Scientist: The target is a nucleotidyltransferase domain protein of the BT0168 group, from Betaproteobacteria, possibly just one domain of it. The binder is an 89-residue minibinder.

Target sequence: MLLAELQAKREVIRTLAEQYGARNIRIFGSVSRDEEKPDSDVDFLVDFQRWPLIEKLFDLLHRRVEVIPVHELNRHISEQVLNEAIDL

Starting binder: MPEEVLRKRLYRVRLYSKKTGELLGNPQSYLITEYADGRYAVLVGPGRVKVSSLAEAKRLAERRARESANKYTPYEPDYVAEWELLEEQ

Co-folded model of the target and the binder:
């Protein structure tokens, strides 16, 4: 259900991302697979990252987040990440 | 009452297997705040964790990064951490 909560906040999340130059924000990882645990990070994929997007998303969501640019994905797992990513 | 922030640093952390040299999981980002009183905070989990040194902040971040890497790659107890400073405020 965390995914549904994040999608309900999609406009706020998009606005924050755009404010910090992050385009095409998506969710991947355990949340996108509906496998998250209470202490799971929220993993975001973006085309570009600027600080302090991580801090602002943490303040909004009250959970550890990761924001990773697409070009920095581990090449051995990037196909898996891109296949599971959910657009916000 | 927030403590006076002296500076904030955003780090990228990459973990590499000592056995294969391959990247474990994806790179991870950690924000470490330095306060005027010489203490640090690292953003891991549900809140900022206050510690007394940068080294301890980095150890906590590495522990979290190792846990996150396990989601995508097999457990590897022998790794090398590469730290890159991305931004400083």
């Amino acid at each position: 259900m965390l995914l549904a909560e994040l999608q309900a906040k999609r406009e706020v999340i998009r606005t924050l991302a755009e404010q910090y130059g992050a385009r095409n924000i998506r969710i991947f990882g355990s949340v996108s697979r509906d496998e998250e645990k209470p202490d799971s990070d929220v993993d975001f994929l973006v085309d570009f990252q600027r600080w302090p997007l991580i801090e602002k998303l943490f303040d909004l969501l009250h959970r550890r987040v990761e924001v990773i640019p697409v070009h920095e994905l581990n090449r051995h797992i990037s196909e898996q990440v891109l296949n599971e990513a959910i657009d916000l | 009452m927030p403590e006076e922030v002296l500076r904030k640093r955003l780090y990228r952390v990459r973990l590499y297997s000592k056995k294969t040299g391959e990247l474990l999981g994806n790179p991870q980002s950690y924000l470490i705040t330095e306060y005027a009183d010489g203490r640090y905070a690292v953003l891991v989990g549900p809140g900022r964790v206050k510690v007394s040194s940068l080294a301890e902040a980095k150890r906590l971040a590495e522990r979290r990064a190792r846990e996150s890497a396990n989601k995508y790659t097999p457990y590897e107890p022998d790794y090398v951490a590469e730290w890159e400073l991305l931004e400083e405020q």

What is the site like?

Colleague: The target offers acidic side chains, including Asp41, Glu55, Glu66 and Glu72, hydrophobic ones such as Trp51, Phe58, Ile68 and Ile77, and a loop containing Asn74. All the structures and binding outcomes here are computational estimates, and none has been measured. Each round mutates the best binder so far, called the reference, and is compared with it.

Scientist: Round one is p.Pro27Trp, at a binder loop proline resting against target Glu72. What happens?

Colleague: Predicted binding is much weaker, and the mutation is dropped. The complex cannot be modelled with confidence, so new contacts are unknown. The loop may need proline's rigidity, or lack room for tryptophan.

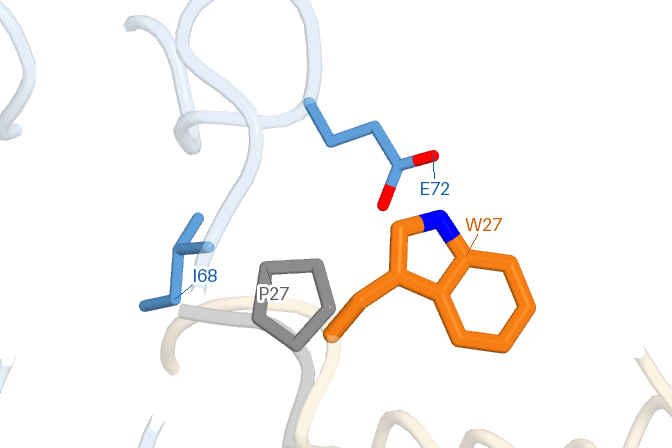
The p.Pro27Trp site with target Ile68 and Glu72, showing the old side chain in gray, the new one in orange and target residues in blue. These views use one predicted model apiece and draw its polar contacts as dashes; only those that persist from model to model count as bonds in the text.

Scientist: What about p.Arg48Val? This loop arginine forms salt bridges with target Glu55 and Asp59 and lies against Phe58.

Colleague: It is predicted to be tolerated, with no gain, so the reference stays. Valine keeps the contact with target Phe58 but loses the salt bridges, which suggests they contribute little.

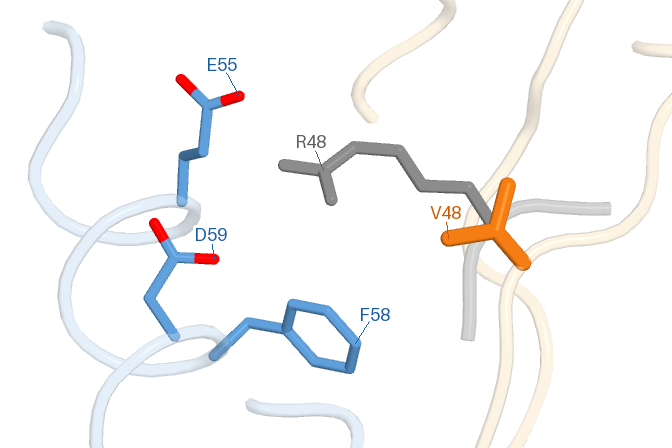
The p.Arg48Val mutation with target Glu55, Phe58 and Asp59.

Scientist: Round three pairs p.Pro27Gly with p.Arg48Tyr, replacing the proline on target Glu72 and that same arginine.

Colleague: The pair underperforms in silico and is discarded. Binder Tyr48 still meets target Phe58 and hydrogen-bonds to Glu55. Binder Gly27 only grazes target Ile68, and its neighbour Asn26 loses target Ile77. A loosened loop is plausible, though neither mutation is isolated.

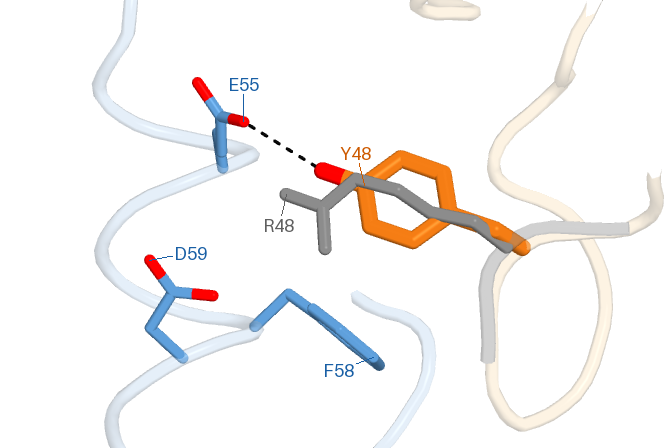
The p.Arg48Tyr mutation with target Glu55, Phe58 and Asp59.

Scientist: Next come p.Leu43Ala and p.Arg64Met. Binder Leu43, in the third strand, contacts target Phe58. Binder Arg64, in the helix, pairs with target Asp41 and hydrogen-bonds to the backbone of Asp39.

Colleague: Predicted binding is about the same, and neither is kept. Binder Ala43 touches target Phe58 and the target's own Arg64, while the methionine finds no steady partner. Binder Lys8 shifts its packing from target Trp51 to Glu55, and binder Arg48 loses its bridge to Glu55. Gains and losses may cancel.

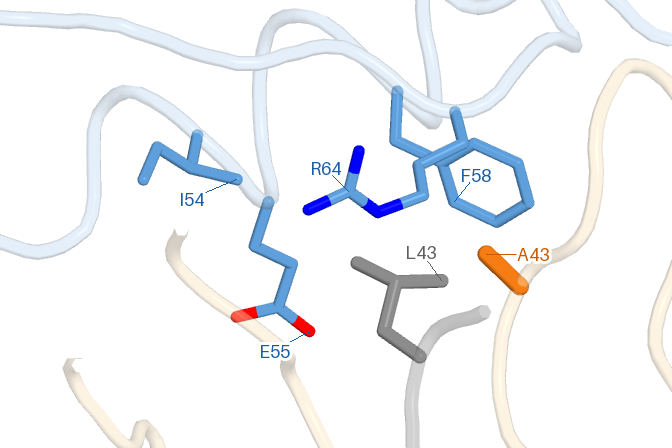
The p.Leu43Ala mutation with target Ile54, Glu55, Phe58 and Arg64.

Scientist: And p.Asn26Leu? The loop asparagine sits against target Ile68 and Ile77 and hydrogen-bonds to the backbone of Asn74.

Colleague: That is predicted to be damaging, so asparagine stays. Leucine reaches target Phe28 and Ile77 but cannot make the hydrogen bond. Binder Gly25 also loses its bond to target Asn74, and binder Pro27 leaves target Glu72. The asparagine probably positions the whole loop.

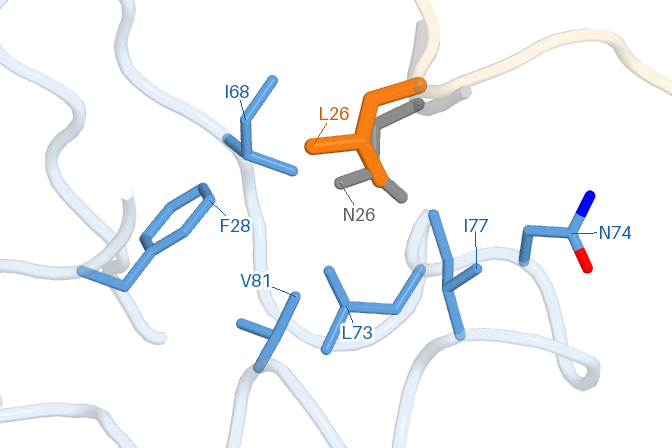
The p.Asn26Leu mutation with target Phe28, Ile68, Asn74 and Ile77 among the residues drawn.

Scientist: Round six combines p.Arg64Lys and p.Ser68Arg in the binder helix. The arginine contacts target Asp39 and Asp41, and the serine only brushes Asp41.

Colleague: Predicted binding is stronger, and this becomes the reference. Binder Lys64 keeps the salt bridge to target Asp41, though not the bond to Asp39. Binder Arg68 lies against target Asp41 and bridges to both Asp41 and Asp43, despite the like charge of target Arg64 nearby. Fuller pairing with these aspartates likely helps, but the mutations cannot be credited separately.

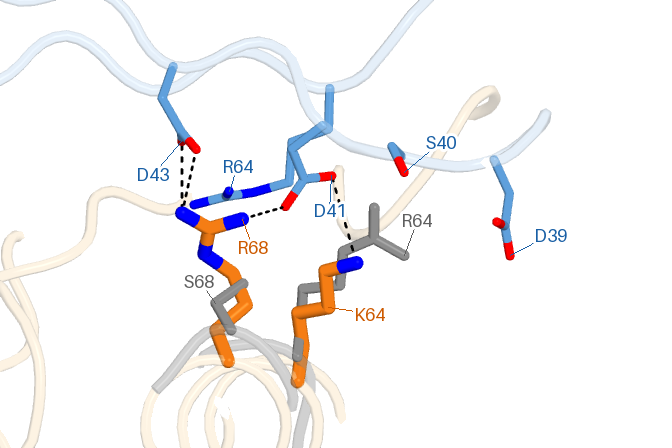
The p.Arg64Lys and p.Ser68Arg mutations with target Asp39, Ser40, Asp41, Asp43 and Arg64.

Scientist: How do p.Arg12His and p.Leu23Phe fare? Arg12, in the first strand, pairs with target Glu72. Leu23, in a loop, touches target Asn74 and bonds to it through the backbone.

Colleague: They underperform in silico and are left out. Phenylalanine preserves the contacts with target Asn74, while histidine hardly reaches Glu72. The lost salt bridge is the likelier cause, as histidine is shorter and mostly uncharged.

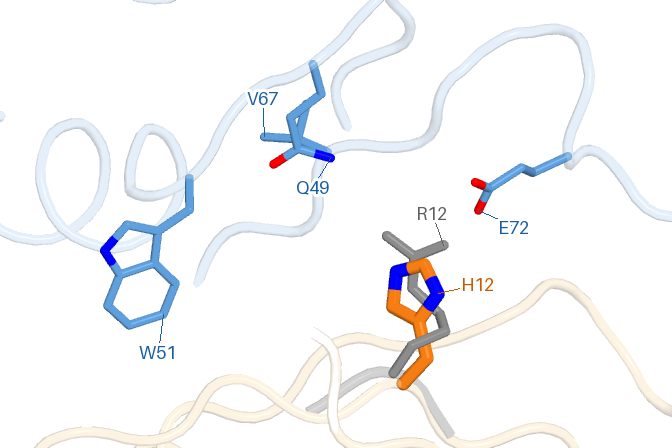
The p.Arg12His mutation with target Gln49, Trp51, Val67 and Glu72.

Scientist: Then p.Lys8Ile with p.Pro27Gly. The first-strand lysine lies along target Glu55 in a salt bridge, and the proline meets target Glu72.

Colleague: Together they are predicted to be severely damaging, and the reference stands. Isoleucine scarcely contacts target Glu55, glycine has no lasting partner, and binder Arg14 loses its bridge to target Glu72. Both regions seem to loosen, though their shares of the harm are unknown.

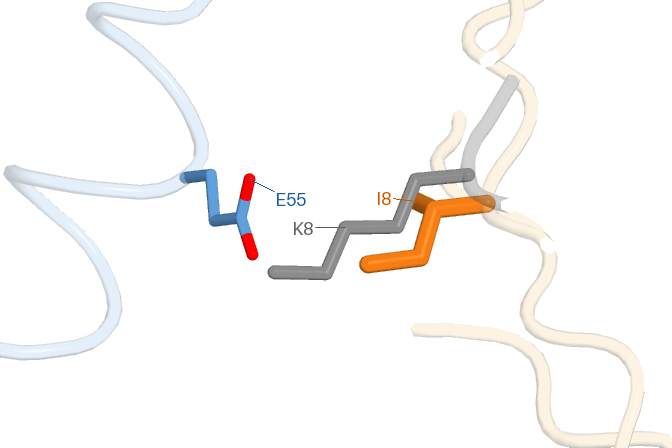
The p.Lys8Ile mutation with target Glu55.

Scientist: Round nine is p.Arg14Gln with p.Lys64Asn. First-strand Arg14 pairs with target Glu72, and helical Lys64 with target Asp41.

Colleague: Predicted binding is weaker, so both are rejected. Neither amide holds a target contact, and binder Gly45 loses its backbone bond to target Arg64. Removing positive charges from an acidic surface probably costs something, but methionine at binder position 64 is tolerated in round four, so that position may not be responsible.

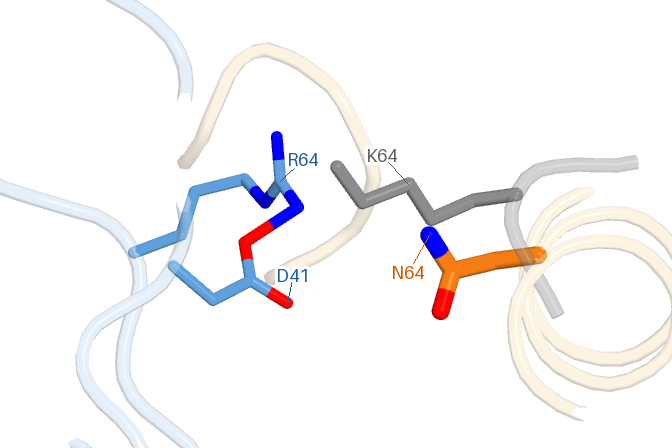
The p.Lys64Asn mutation with target Asp41 and Arg64.

Scientist: What does p.Leu23Gln do alone, where leucine touches target Asn74 and makes a backbone bond?

Colleague: It performs on a par with the reference in silico and is not adopted. Glutamine makes the same contacts, and a backbone bond presumably depends little on which of these side chains is present.

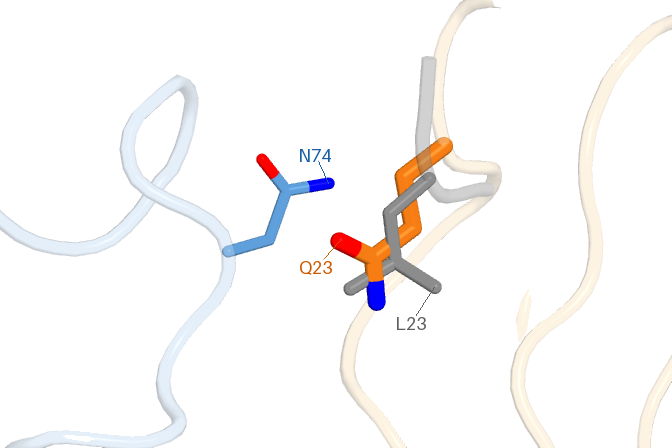
The p.Leu23Gln mutation with target Asn74.

Scientist: And p.Gln28Arg? This second-strand glutamine only skims target Arg64 and Glu66.

Colleague: It is predicted to be damaging, and glutamine stays. The arginine lies against target Glu66 and forms salt bridges with it and Asp43, yet binder Lys64 loses target Asp41. The added charge may disturb the helix's existing pairings, so new salt bridges need not bring a net gain.

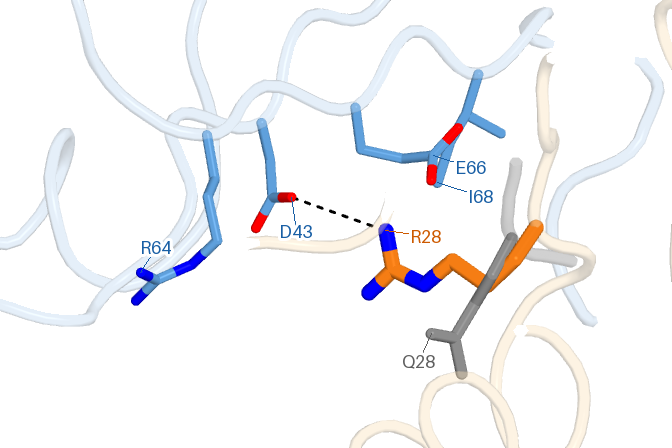
The p.Gln28Arg mutation with target Asp43, Arg64, Glu66 and Ile68.

Scientist: Round twelve makes two loop mutations, p.Glu22Lys and p.Arg48Ala. The glutamate hydrogen-bonds to target His76, and the arginine contacts target Glu55 and Phe58.

Colleague: Predicted binding is essentially unchanged, as is the reference. Lysine rests against target His76, and alanine has no steady contact. As with valine, binder Arg48 appears dispensable.

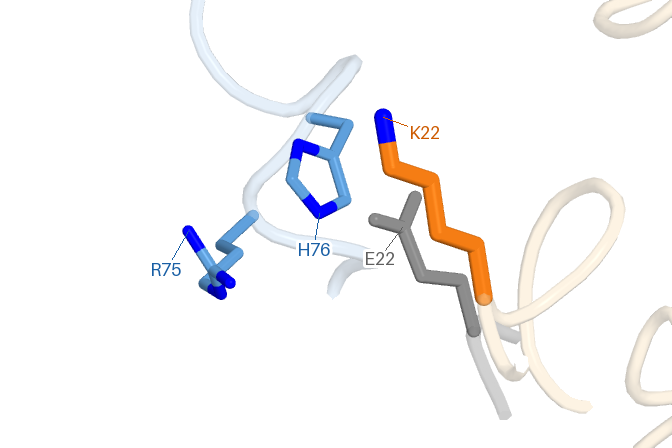
The p.Glu22Lys mutation with target Arg75 and His76.

Scientist: What about p.Leu23Trp with p.Asn26Ser? Both old residues hydrogen-bond to target Asn74, and the asparagine also sits on target Ile68 and Ile77.

Colleague: This pair underperforms badly in silico and is dropped. Tryptophan touches target Asn74 without the backbone bond, and serine makes only glancing contact with Ile68, Asn74 and Ile77. The loop seems to lose its anchoring, and either mutation could contribute.

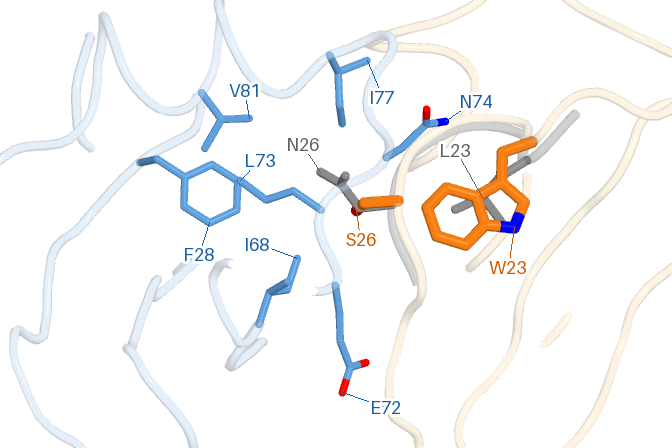
The p.Asn26Ser and p.Leu23Trp mutations with target Phe28, Ile68, Asn74 and Ile77 among the residues drawn.

Scientist: Round fourteen is p.Gln28Lys, again at the glutamine lightly touching target Arg64 and Glu66.

Colleague: Predicted binding is weaker, so it is not kept. Lysine lies against target Glu66. Binder Arg68 gains a bond to the backbone of target Asp39 but loses Asp43, and binder Lys64 loses target Asp41. Both positive replacements therefore appear to upset the neighbouring salt bridges.

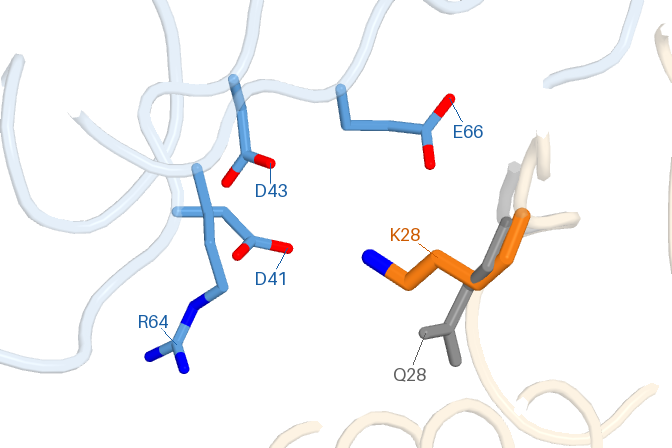
The p.Gln28Lys mutation with target Asp41, Asp43, Arg64 and Glu66.

Scientist: How about p.Glu87Leu, where a fifth-strand glutamate rests on target Trp51?

Colleague: It is predicted to be tolerated, without displacing the reference. Leucine rests on the same ring, so a more hydrophobic side chain apparently adds little here.

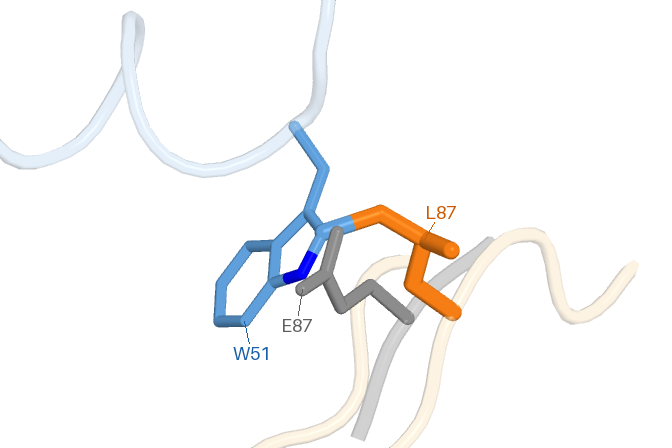
The p.Glu87Leu mutation with target Trp51.

Scientist: Round sixteen joins p.Leu23Gln and p.Leu43Ile. The first leucine contacts target Asn74, the second target Phe58.

Colleague: The pair outperforms the reference in silico and replaces it. Glutamine keeps the old contacts, while isoleucine touches target Arg64 as well as Phe58. Since p.Leu23Gln alone is neutral, isoleucine likely supplies the gain. Alanine reaches the same target residues in round four, so the explanation may lie in isoleucine's shape or its preference for strands.

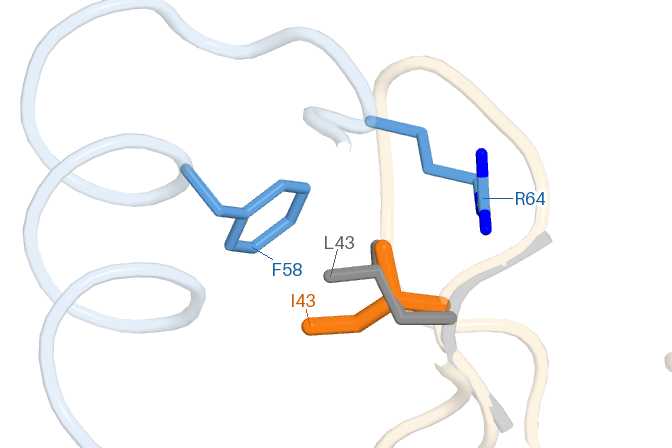
The p.Leu43Ile mutation with target Phe58 and Arg64.

Scientist: Then p.Gln23Leu reverses one of those, at the residue touching and backbone-bonded to target Asn74.

Colleague: Predicted binding holds level, so the reference keeps glutamine. Leucine makes the same contacts, and binder Glu22 gains a salt bridge to target Arg75 without evident benefit. This supports crediting binder Ile43 for the previous gain.

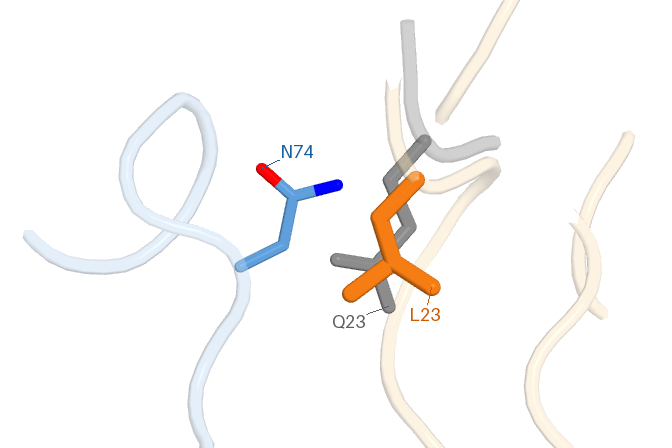
The p.Gln23Leu mutation with target Asn74.

Scientist: What does p.Lys64Glu do to the helix position paired with target Asp41?

Colleague: The charge reversal is predicted to be damaging, and lysine stays. Glutamate pairs with target Arg64 instead, and binder Lys71 picks up target Asp41. Binder Tyr72 gains target Phe28 and Val81, but binder Ile43 loses target Arg64, and binder Lys8 no longer lies along target Glu55. A negative charge near the aspartates may shift the binder unfavorably.

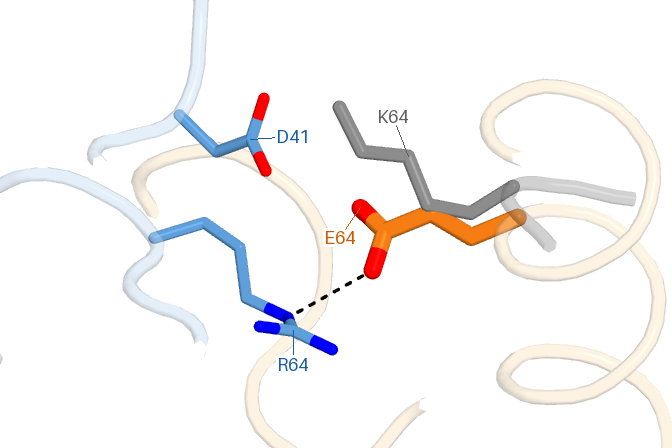
The p.Lys64Glu mutation with target Asp41 and Arg64.

Scientist: Round nineteen is p.Leu10Ile, at a first-strand leucine resting on target Trp51.

Colleague: It is predicted to be advantageous and becomes the reference. Isoleucine sits against target Pro52 and Ile54 instead. Binder Ser29 also gains target Ile54, and binder Glu87 switches from target Trp51 to Pro52. Branching close to the backbone probably lets the sheet fit this hydrophobic patch better.

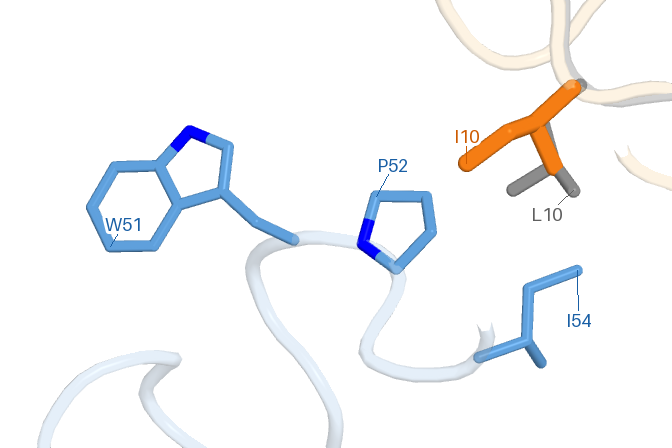
The p.Leu10Ile mutation with target Trp51, Pro52 and Ile54.

Scientist: Which design is best overall?

Colleague: That one, carrying p.Leu10Ile, p.Leu23Gln, p.Leu43Ile, p.Arg64Lys and p.Ser68Arg. Its predicted binding is much stronger than the starting binder's, and its interface is modelled with confidence.

Final binder: MPEEVLRKRIYRVRLYSKKTGEQLGNPQSYLITEYADGRYAVIVGPGRVKVSSLAEAKRLAERKARERANKYTPYEPDYVAEWELLEEQ

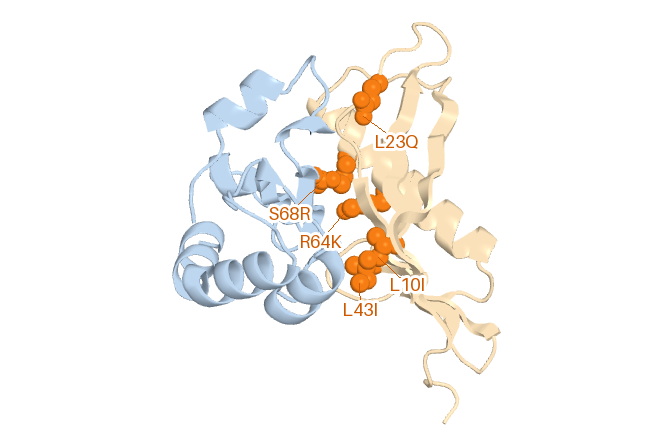
The whole final complex, with the target in pale blue, the binder in pale orange and side chains that differ from the start as orange spheres.

Scientist: So what does this target want from a binder?

Colleague: The predictions favor isoleucine at binder strand positions 10 and 43, the first against target Pro52 and Ile54, the second against Phe58 and Arg64. They favor keeping binder Asn26 and Pro27, which appear to seat the loop by target Ile68, Glu72, Asn74 and Ile77. They also favor well-placed positive charges: binder Lys64 and Arg68 at target Asp41 and Asp43, binder Lys8 at target Glu55, and binder Arg12 and Arg14 at target Glu72. The evidence for those charges comes mostly from paired mutations.

Binder positions 22, 48 and 87 look permissive, and position 23 accepts leucine or glutamine. The predictions argue against replacing binder Asn26 or Pro27, stripping charge from the first strand, putting a negative charge at position 64 or adding a positive one at position 28.